# Substitutions in a minibinder against KdsC

The target was the bacterial enzyme 3-deoxy-D-manno-octulosonate 8-phosphate phosphatase, KdsC.

Target sequence: MGDEMTKLKIPKSIKYIISDFDGIITDNCVYVDNNLNATRKINFKDMIGLSRLKKAGIEIIFVSGEKNAIIDMLTDRFHLAENHQNIRVKIDVLKDIISRYNLKDNEYLYMGDDINDLECLEYSKIKITVPNAVNRIKKIKKIQITNAQGGDGAFREVADCLLNL

Starting minibinder sequence: MSEDDELEFLLSNEDGTEAVYVTAEADDAEEALDILIDLAEDFGWDIGVEPNEGASSEEARRAVRRARRRLRRRR

Co-folded model of the target and the binder:
């Protein structure tokens, strides 16, 4: 028995995707070795999504409460305009981005999965989370939830929807 | 079953204090390797590849062998 998958509703006016990294691009799991070094896991299909969005002129900005070398790597490789790491108060960064790029409410979307994204998600007209997000986030009014899990195609799903693929 | 067709790249800095796993389907393996080699090289990181954990398909095993050959030739 196949249910129809929920289809994301993303306006074609979107020019910017502003997103958390962990829990959206990663599965939000941290793999720790005996020396307490932490490793993250991402899926290449989400990197394809990022590549396709950039080729179509859509900007992507990561806003993370942590610091990750992979964020800098992706920013450099795909020529993202900026990233923000070690951020305690993400809403201030989001408002700064909106102001600097003169973005209207229908020209950006925000993706996040945990409490530190709550203010940004509530502020944003187009707001998207993932099935593996904390329940509080999934209860936000008008939030959309991807069918794919964070770290396993969620970002690709948003990309494909926006690019009509 | 689609997990059987996946491989796993590991990018890590020289002393192993930071790393990332990148999973990819066998059909994407060459494109993934092109991008990940450039990333590793630009940041001075090491790169390796294995079949994804668990049973692996012949496609995934062939993709890993090809990727390992490319990585050995990079010197």
């Amino acid at each position: 028995m196949g249910d129809e998958m929920t289809k994301l509703k993303i306006p074609k006016s979107i020019k910017y995707i502003i997103s958390d990294f962990d829990g959206i691009i990663t599965d939000n799991c941290v793999y720790v070795d005996n020396n307490l070094n932490a490793t993250r896991k991402i899926n290449f299909k989400d990197m394809i999504g990022l590549s396709r969005l950039k080729k179509a002129g859509i900007e992507i900005i990561f806003v993370s409460g942590e610091k990750n070398a992979i964020i800098d790597m992706l920013t450099d490789r795909f020529h993202l305009a900026e990233n923000h790491q070690n951020i305690r108060v993400k809403i201030d960064v989001l408002k700064d981005i909106i102001s600097r790029y003169n973005l209207k409410d229908n020209e950006y979307l925000y993706m996040g999965d945990d409490i530190n994204d709550l203010e940004c998600l509530e502020y944003s007209k187009i707001k998207i989370t993932v099935p593996n997000a904390v329940n509080r986030i999934k209860k936000i009014k008008k939030i959309q939830i991807t069918n794919a899990q964070g770290g396993d195609g969620a970002f690709r799903e948003v990309a494909d929807c926006l690019l009509n693929l | 079953m689609s997990e059987d067709d996946e491989l796993e790249f590991l990018l890590s800095n020289e002393d192993g204090t930071e790393a990332v796993y990148v999973t990819a389907e066998a059909d994407d393996a060459e494109e993934a390797l092109d991008i990940l080699i450039d990333l590793a090289e630009d940041f001075g990181w090491d790169i390796g590849v294995e079949p994804n954990e668990g049973a692996s398909s012949e496609e995934a095993r062939r993709a890993v062998r090809r990727a390992r050959r490319r990585l050995r030739r990079r010197r």

All structures and binding outcomes here were predicted by computation, and none was measured.

## Step 1: p.Asp42Leu

With p.Asp42Leu, predicted binding became much worse. Asp42, in the binder's first helix, lay near the like-charged Asp76 of the target. Leucine removed that charge, yet the complex could no longer be modelled reliably. The contacts did not explain the loss, and the starting design remained the parent.

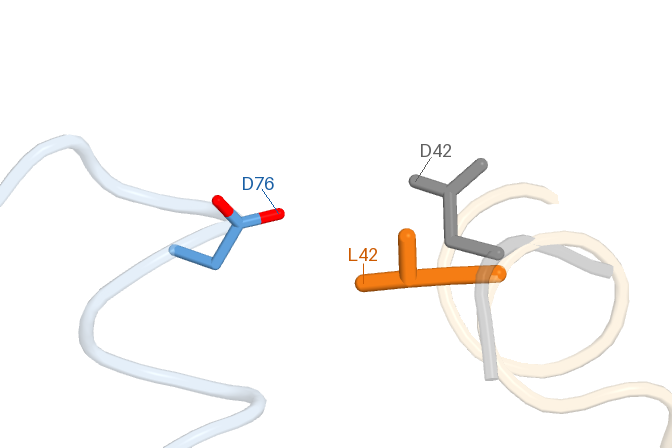
The p.Asp42Leu substitution beside target Asp76, with the old side chain gray, the new one orange and the target blue. Only one of the repeated predictions is pictured each time, with dashes for its possible hydrogen bonds; the text goes by what most predictions agree on, which may be fewer bonds.

## Step 2: p.Gly16His

What p.Gly16His produced was weaker predicted binding. This binder loop position kept its backbone hydrogen bond to target Asn37, while elsewhere binder Ile35 lost contact with target Arg77. Glycine permits backbone angles that histidine disfavors, so the loop may have been strained. The parent was retained.

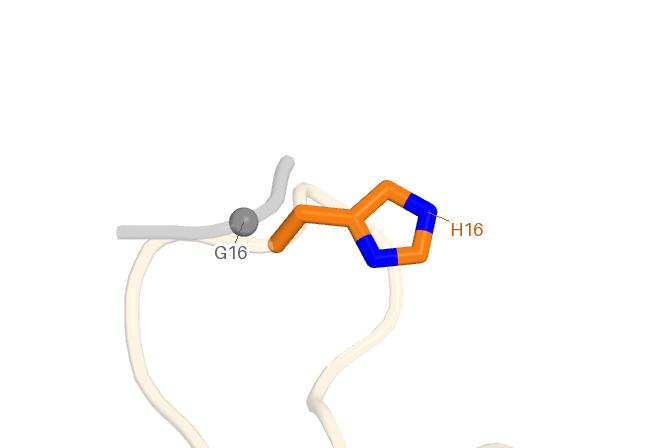
The p.Gly16His substitution, with no target residue near enough to be drawn.

## Step 3: p.Glu18Leu/p.Tyr21Asp/p.Leu39Met/p.Phe43Asn

When p.Glu18Leu/p.Tyr21Asp/p.Leu39Met/p.Phe43Asn was modelled, the complex was greatly destabilized. In the parent's second strand, Glu18 had hydrogen-bonded to the backbone of target Ala69, and Tyr21 had rested against target Thr39 and Lys41. In the binder's helix, Leu39 had touched target Met73 and Arg77, and Phe43 target Asp72 and Met73. The variant had no dependable docked position and was discarded, with no single substitution identifiable as the cause.

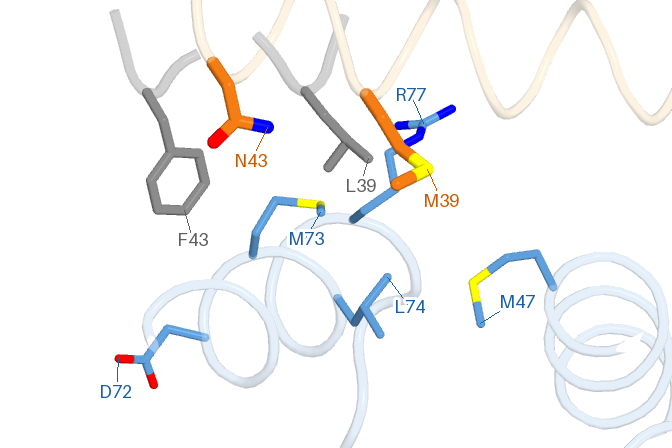
The p.Leu39Met/p.Phe43Asn substitutions with target Met47, Asp72, Met73, Leu74 and Arg77.

## Step 4: p.Asp28Met

The p.Asp28Met variant looked, in the prediction, like a far better binder than the parent. Both side chains lay against target Phe44 from a binder loop. Burying a carboxylate beside an aromatic ring costs hydration, whereas methionine offers a flexible, nonpolar surface, which probably explained the gain.

The improvement came despite lost contacts between binder Ala19 and target Thr39, binder Thr23 and target Asn43, and binder Ile35 and target Arg77. This variant became the parent.

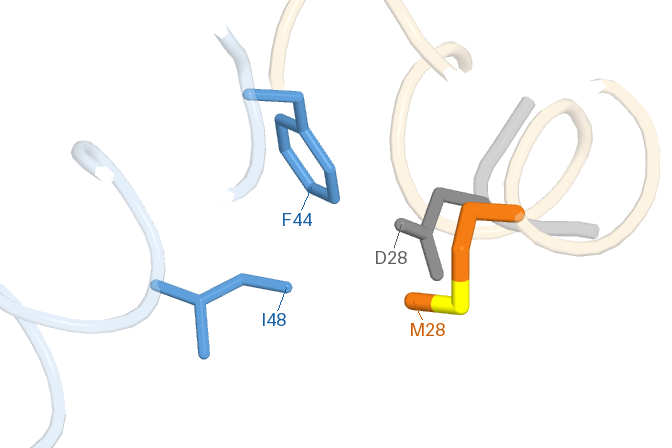
The p.Asp28Met substitution with target Phe44 and Ile48.

## Step 5: p.Glu8Met/p.Ala19Asp/p.Thr23Glu/p.Glu31Leu

As for p.Glu8Met/p.Ala19Asp/p.Thr23Glu/p.Glu31Leu, the binder was predicted to bind far worse. Glu8, in its first strand, had formed a salt bridge with target Lys41 that methionine could not make. Two new charges entered the second strand, where Ala19 had grazed target Thr39 and Arg40, and Thr23 had paired with the backbone of target Ile42 and Phe44. The binder's helical Glu31 had also touched Phe44. No trustworthy complex emerged, the effects could not be separated, and the set was dropped.

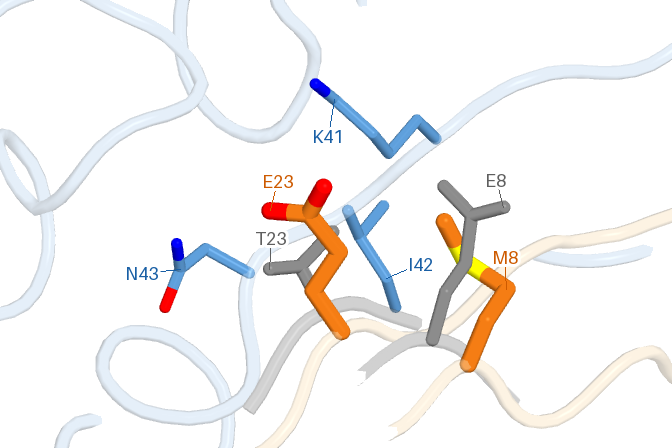
The p.Thr23Glu/p.Glu8Met substitutions with target Lys41, Ile42 and Asn43.

## Step 6: p.Leu39Val

The calculation estimated that p.Leu39Val diminished binding. Valine still reached target Met73 and Arg77 from the binder's helix. However, it is shorter than leucine and its β-branching suits helices less well, so it may have filled the space less snugly. Leucine stayed.

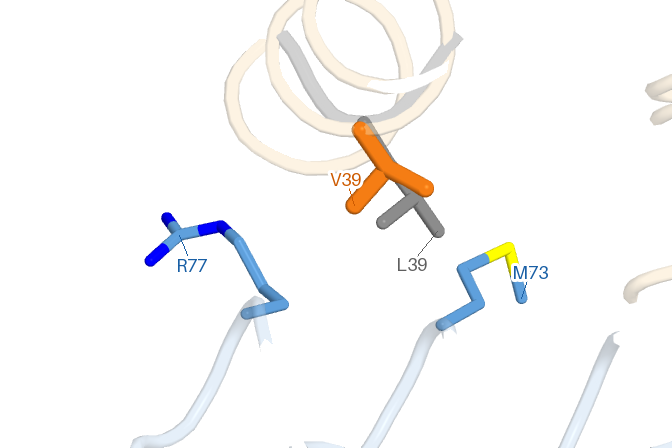
The p.Leu39Val substitution with target Met73 and Arg77.

## Step 7: p.Tyr21Phe

With p.Tyr21Phe, predicted binding got worse. Phenylalanine preserved the binder strand's backbone bonds to target Arg40 and Ile42, kept its contacts with target Thr39 and Lys41, and added target Tyr31. Neighboring binder residues gained contacts too, so the contacts did not account for the decline. Perhaps these polar surroundings favored a side chain with a polar tip. The substitution was not kept.

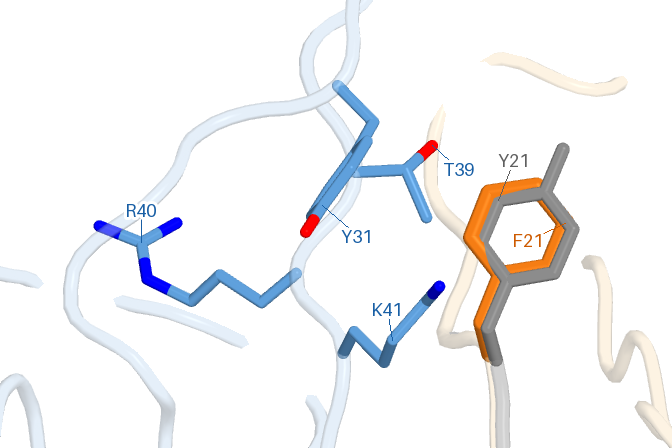
The p.Tyr21Phe substitution with target Tyr31, Thr39, Arg40 and Lys41.

## Step 8: p.Trp45Tyr

What p.Trp45Tyr produced was much weaker predicted binding. From a binder loop, Trp45 had covered Ala69 and Met73 on a target helix. With tyrosine, the binder could not be placed with confidence, suggesting that the smaller ring and its hydroxyl could not replace the broad indole surface. Tryptophan was retained.

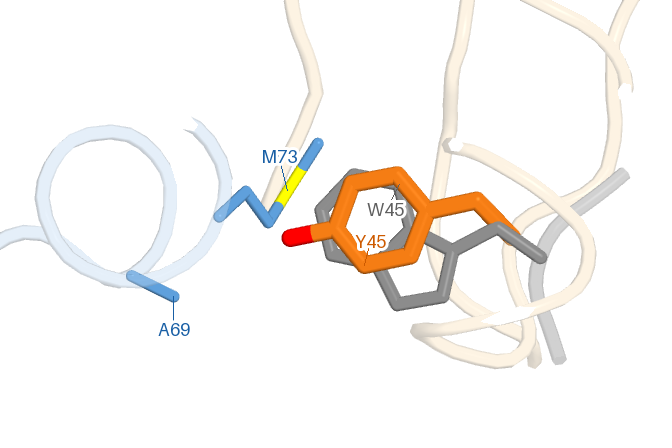
The p.Trp45Tyr substitution with target Ala69 and Met73.

## Step 9: p.Ala19Leu

When p.Ala19Leu was modelled, the complex was strongly destabilized. Binder Ala19 had made only glancing contact with target Thr39 and Arg40, and the leucine variant yielded no reliable arrangement. A bulky side chain may have crowded the region where the binder's strand met the target's. The parent was unchanged.

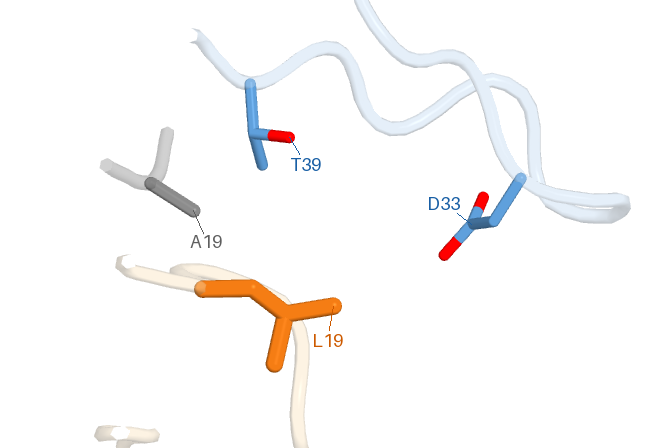
The p.Ala19Leu substitution with target Asp33 and Thr39.

## Step 10: p.Val20Ala/p.Tyr21Ile/p.Ala24Ile/p.Leu39Glu

The p.Val20Ala/p.Tyr21Ile/p.Ala24Ile/p.Leu39Glu variant was predicted to be a far worse binder than the parent. Along the binder's strand, Val20 had nestled against target Ile42 and Ile70, Tyr21 against target Thr39 and Lys41, and Ala24 against target Phe44. The substitutions reshaped this surface and put a charge where binder Leu39 had met target Met73 and Arg77. Any of them might have contributed to the absence of a convincing complex, and none was carried forward.

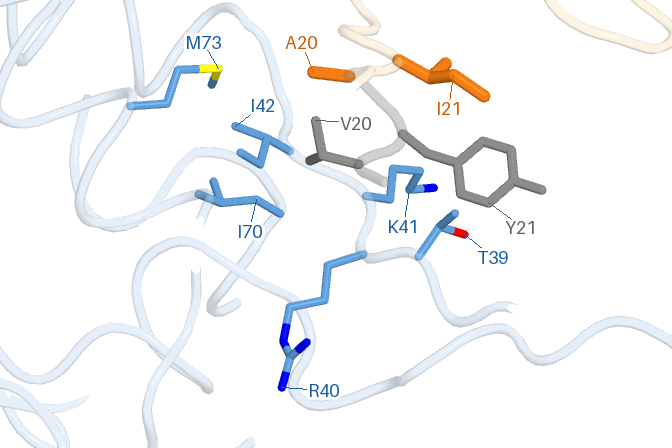
The p.Tyr21Ile/p.Val20Ala substitutions with target Thr39, Arg40, Lys41, Ile42, Ile70 and Met73.

## Step 11: p.Thr23Val

As for p.Thr23Val, the binder ended up with poorer predicted binding. Valine kept the strand's backbone bonds to target Ile42 and Phe44 and added contact with target Lys41, while binder Ala19 regained target Thr39. Valine resembles threonine but lacks its hydroxyl, which may have suited the nearby target Asn43, although the parent showed no steady hydrogen bond there. Threonine stayed.

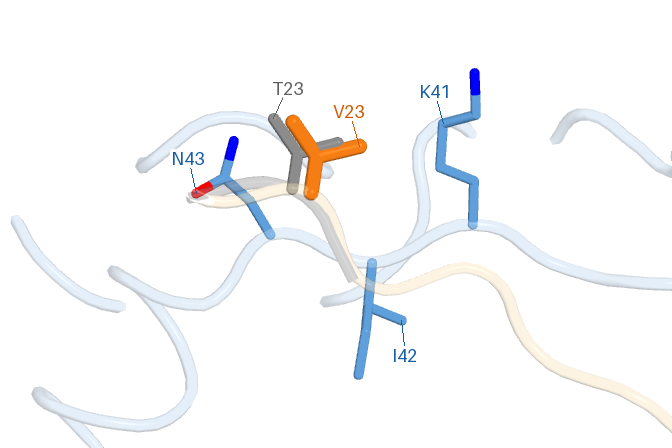
The p.Thr23Val substitution with target Lys41, Ile42 and Asn43.

## Step 12: p.Thr23Asn

The calculation estimated that p.Thr23Asn sharply diminished binding. Asparagine made the same target contacts as valine had, so these did not explain the larger loss. It is polar but less suited to strands. Together, the variants suggested that binder position 23 benefited from both threonine's β-branching and its hydroxyl, and the parent was kept.

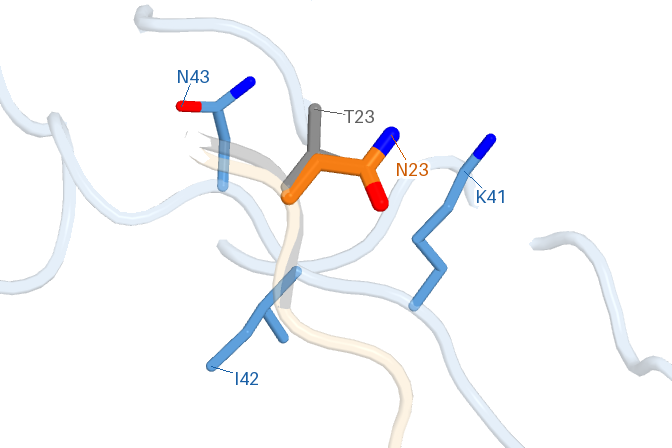
The p.Thr23Asn substitution with target Lys41, Ile42 and Asn43.

## Step 13: p.Glu31Arg

With p.Glu31Arg, predicted binding became much worse. Arginine kept this binder helix position against target Phe44 and reached target Ile48, but brought a positive charge near target Arg52 and Lys55. Repulsion probably outweighed both the added packing and the contacts that binder Thr23 regained with target Lys41 and Asn43. Glutamate was retained.

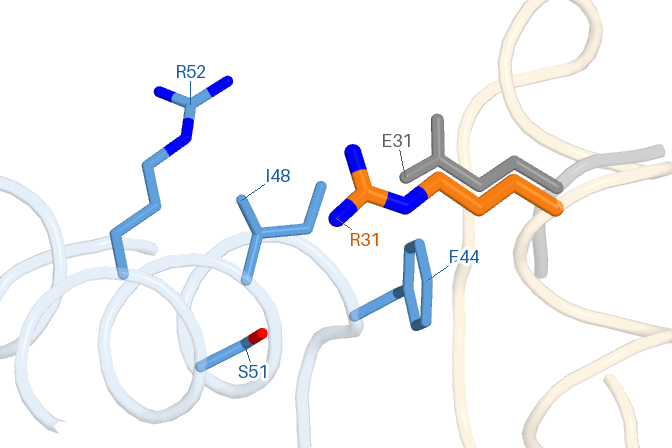
The p.Glu31Arg substitution with target Phe44, Ile48, Ser51 and Arg52.

## Step 14: p.Ala19Ser

What p.Ala19Ser produced was tighter predicted binding. Where alanine had only brushed the target strand, serine lay against Thr39 and formed backbone hydrogen bonds with Ala38 and Arg40. Binder Thr17 also paired with target Ala38, and binder Glu18 gained contact with target Asn68 and a hydrogen bond to the backbone of target Ala69.

Small and polar, serine apparently let the strands pair more fully where leucine had not been tolerated. This variant became the parent.

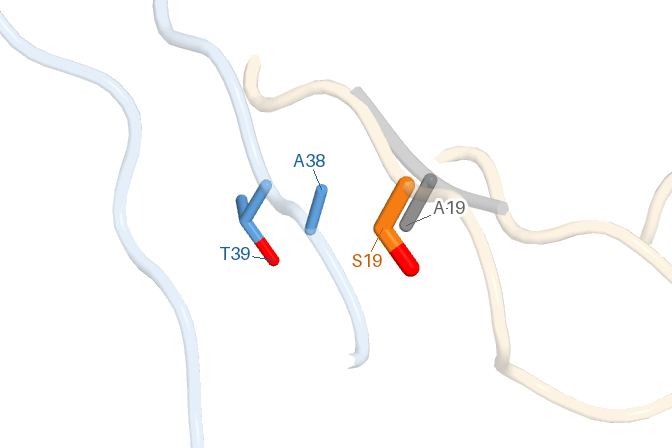
The p.Ala19Ser substitution with target Ala38 and Thr39.

## Step 15: p.Thr17Ser/p.Tyr21Glu/p.Ile35Thr/p.Leu39Met

When p.Thr17Ser/p.Tyr21Glu/p.Ile35Thr/p.Leu39Met was modelled, the complex was stabilized. Ser17, in a binder loop, preserved the backbone bond to target Ala38. Binder Glu21 kept its strand pairing and gave up contact with target Thr39, but formed a salt bridge with target Lys41. In the binder's helix, Thr35 touched target Arg77 as well as Phe44, and Met39 added target Met47 and Leu74 to Met73 and Arg77.

Charge pairing and methionine's longer reach were both plausible contributors, but neither was tested alone. Indeed, p.Leu39Met had also been part of the unfavorable set in step 3. All four substitutions entered the new parent.

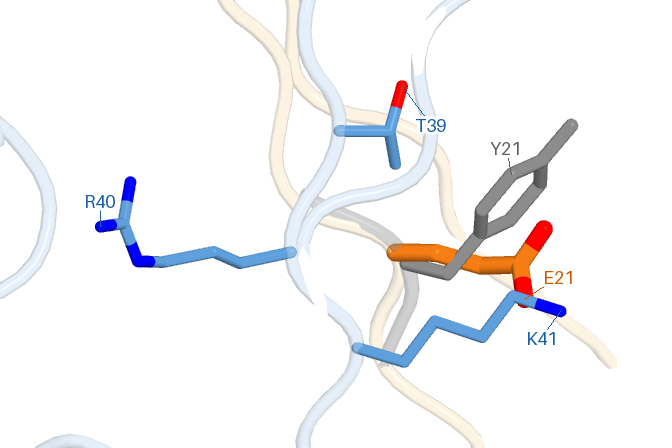
The p.Tyr21Glu substitution with target Thr39, Arg40 and Lys41.

## Step 16: p.Phe43Asn

The p.Phe43Asn variant looked, by prediction, like neither a better nor a worse binder than the parent. From the binder's helix, phenylalanine had touched target Asp72, Met73 and Asp76, whereas asparagine touched only Met73. Contact between a nonpolar ring and these acidic residues was apparently worth little. The parent kept Phe43.

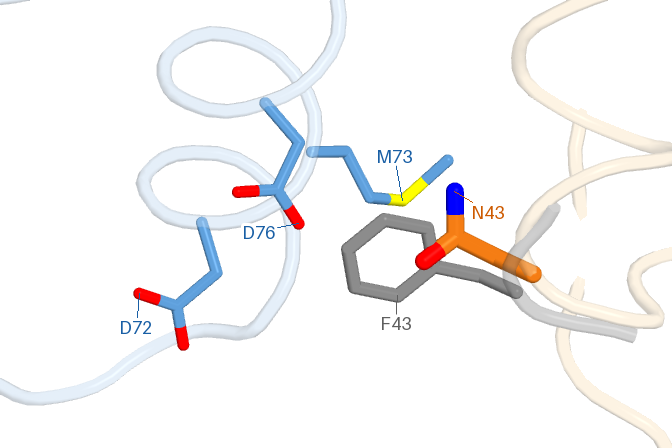
The p.Phe43Asn substitution with target Asp72, Met73 and Asp76.

## Step 17: p.Leu10Arg

As for p.Leu10Arg, the binder was expected to bind about as well as before. Leucine, in its first strand, had scarcely reached target Thr39, and arginine hydrogen-bonded to it. Binder Glu21 also gained contact with Thr39 but lost its salt bridge to target Lys41, so the changes may have cancelled. The substitution was not adopted.

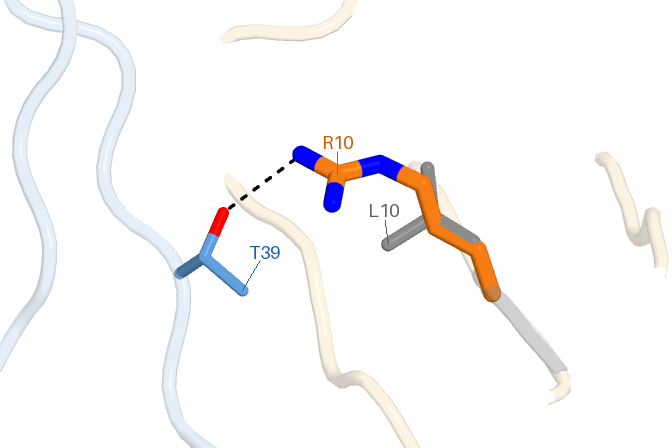
The p.Leu10Arg substitution with target Thr39.

## Step 18: p.Ser2Asp

The calculation estimated that p.Ser2Asp left binding essentially unchanged. Neither residue, in the loop at the binder's amino terminus, made lasting contact with the target, so the new charge probably had little to act on. The parent was retained.

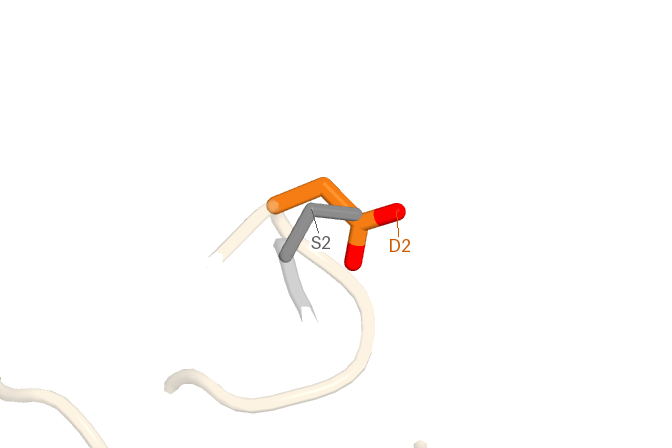
The p.Ser2Asp substitution, with no target residue near enough to be drawn.

## The final design and what KdsC favored

The best design was that of step 15, carrying p.Thr17Ser/p.Ala19Ser/p.Tyr21Glu/p.Asp28Met/p.Ile35Thr/p.Leu39Met. Its interface was modelled with confidence, and it was predicted to bind far better than the starting design.

Final minibinder sequence: MSEDDELEFLLSNEDGSESVEVTAEADMAEEALDTLIDMAEDFGWDIGVEPNEGASSEEARRAVRRARRRLRRRR

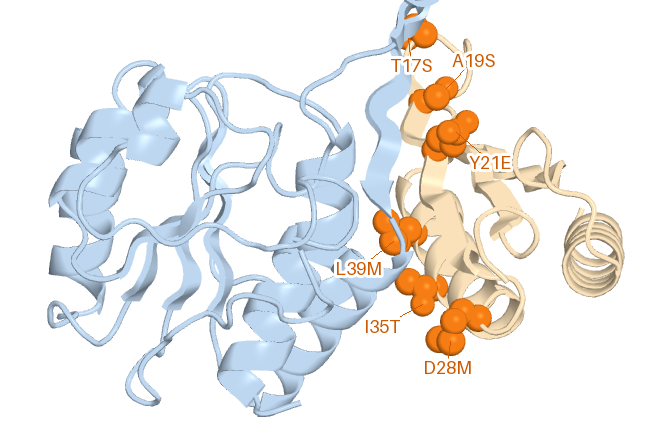
The final complex, with the target pale blue, the binder pale orange and the side chains that differ from the start as orange spheres.

The predictions favored a binder whose residues 17 to 23 paired, backbone to backbone, with the target from Ala38 to Phe44. Along this stretch they preferred a small serine at position 19 and threonine at 23. Glutamate at 21 complemented target Lys41, although its benefit was not isolated.

Beside the strand, the predictions favored nonpolar cover. Binder Val20 and Val22 met target Ile42, while Val22, Ala24, Met28, Glu31, Ala32 and Thr35 surrounded target Phe44, where methionine in place of aspartate at 28 gave the largest single step up. The target's helices were best served by a long nonpolar side chain at binder position 39, reaching Met47, Met73 and Leu74, and by tryptophan at 45 over Ala69 and Met73. Binder positions 2, 10 and 43 tolerated the substitutions tried.

The predictions argued against bulk at binder position 19, smaller side chains at 39 or 45, and positive charge at 31 near target Arg52 and Lys55. They also disfavored histidine at 16, phenylalanine at 21 and leucine at 42, a reminder that neither an added contact nor the removal of a like charge guaranteed better predicted binding.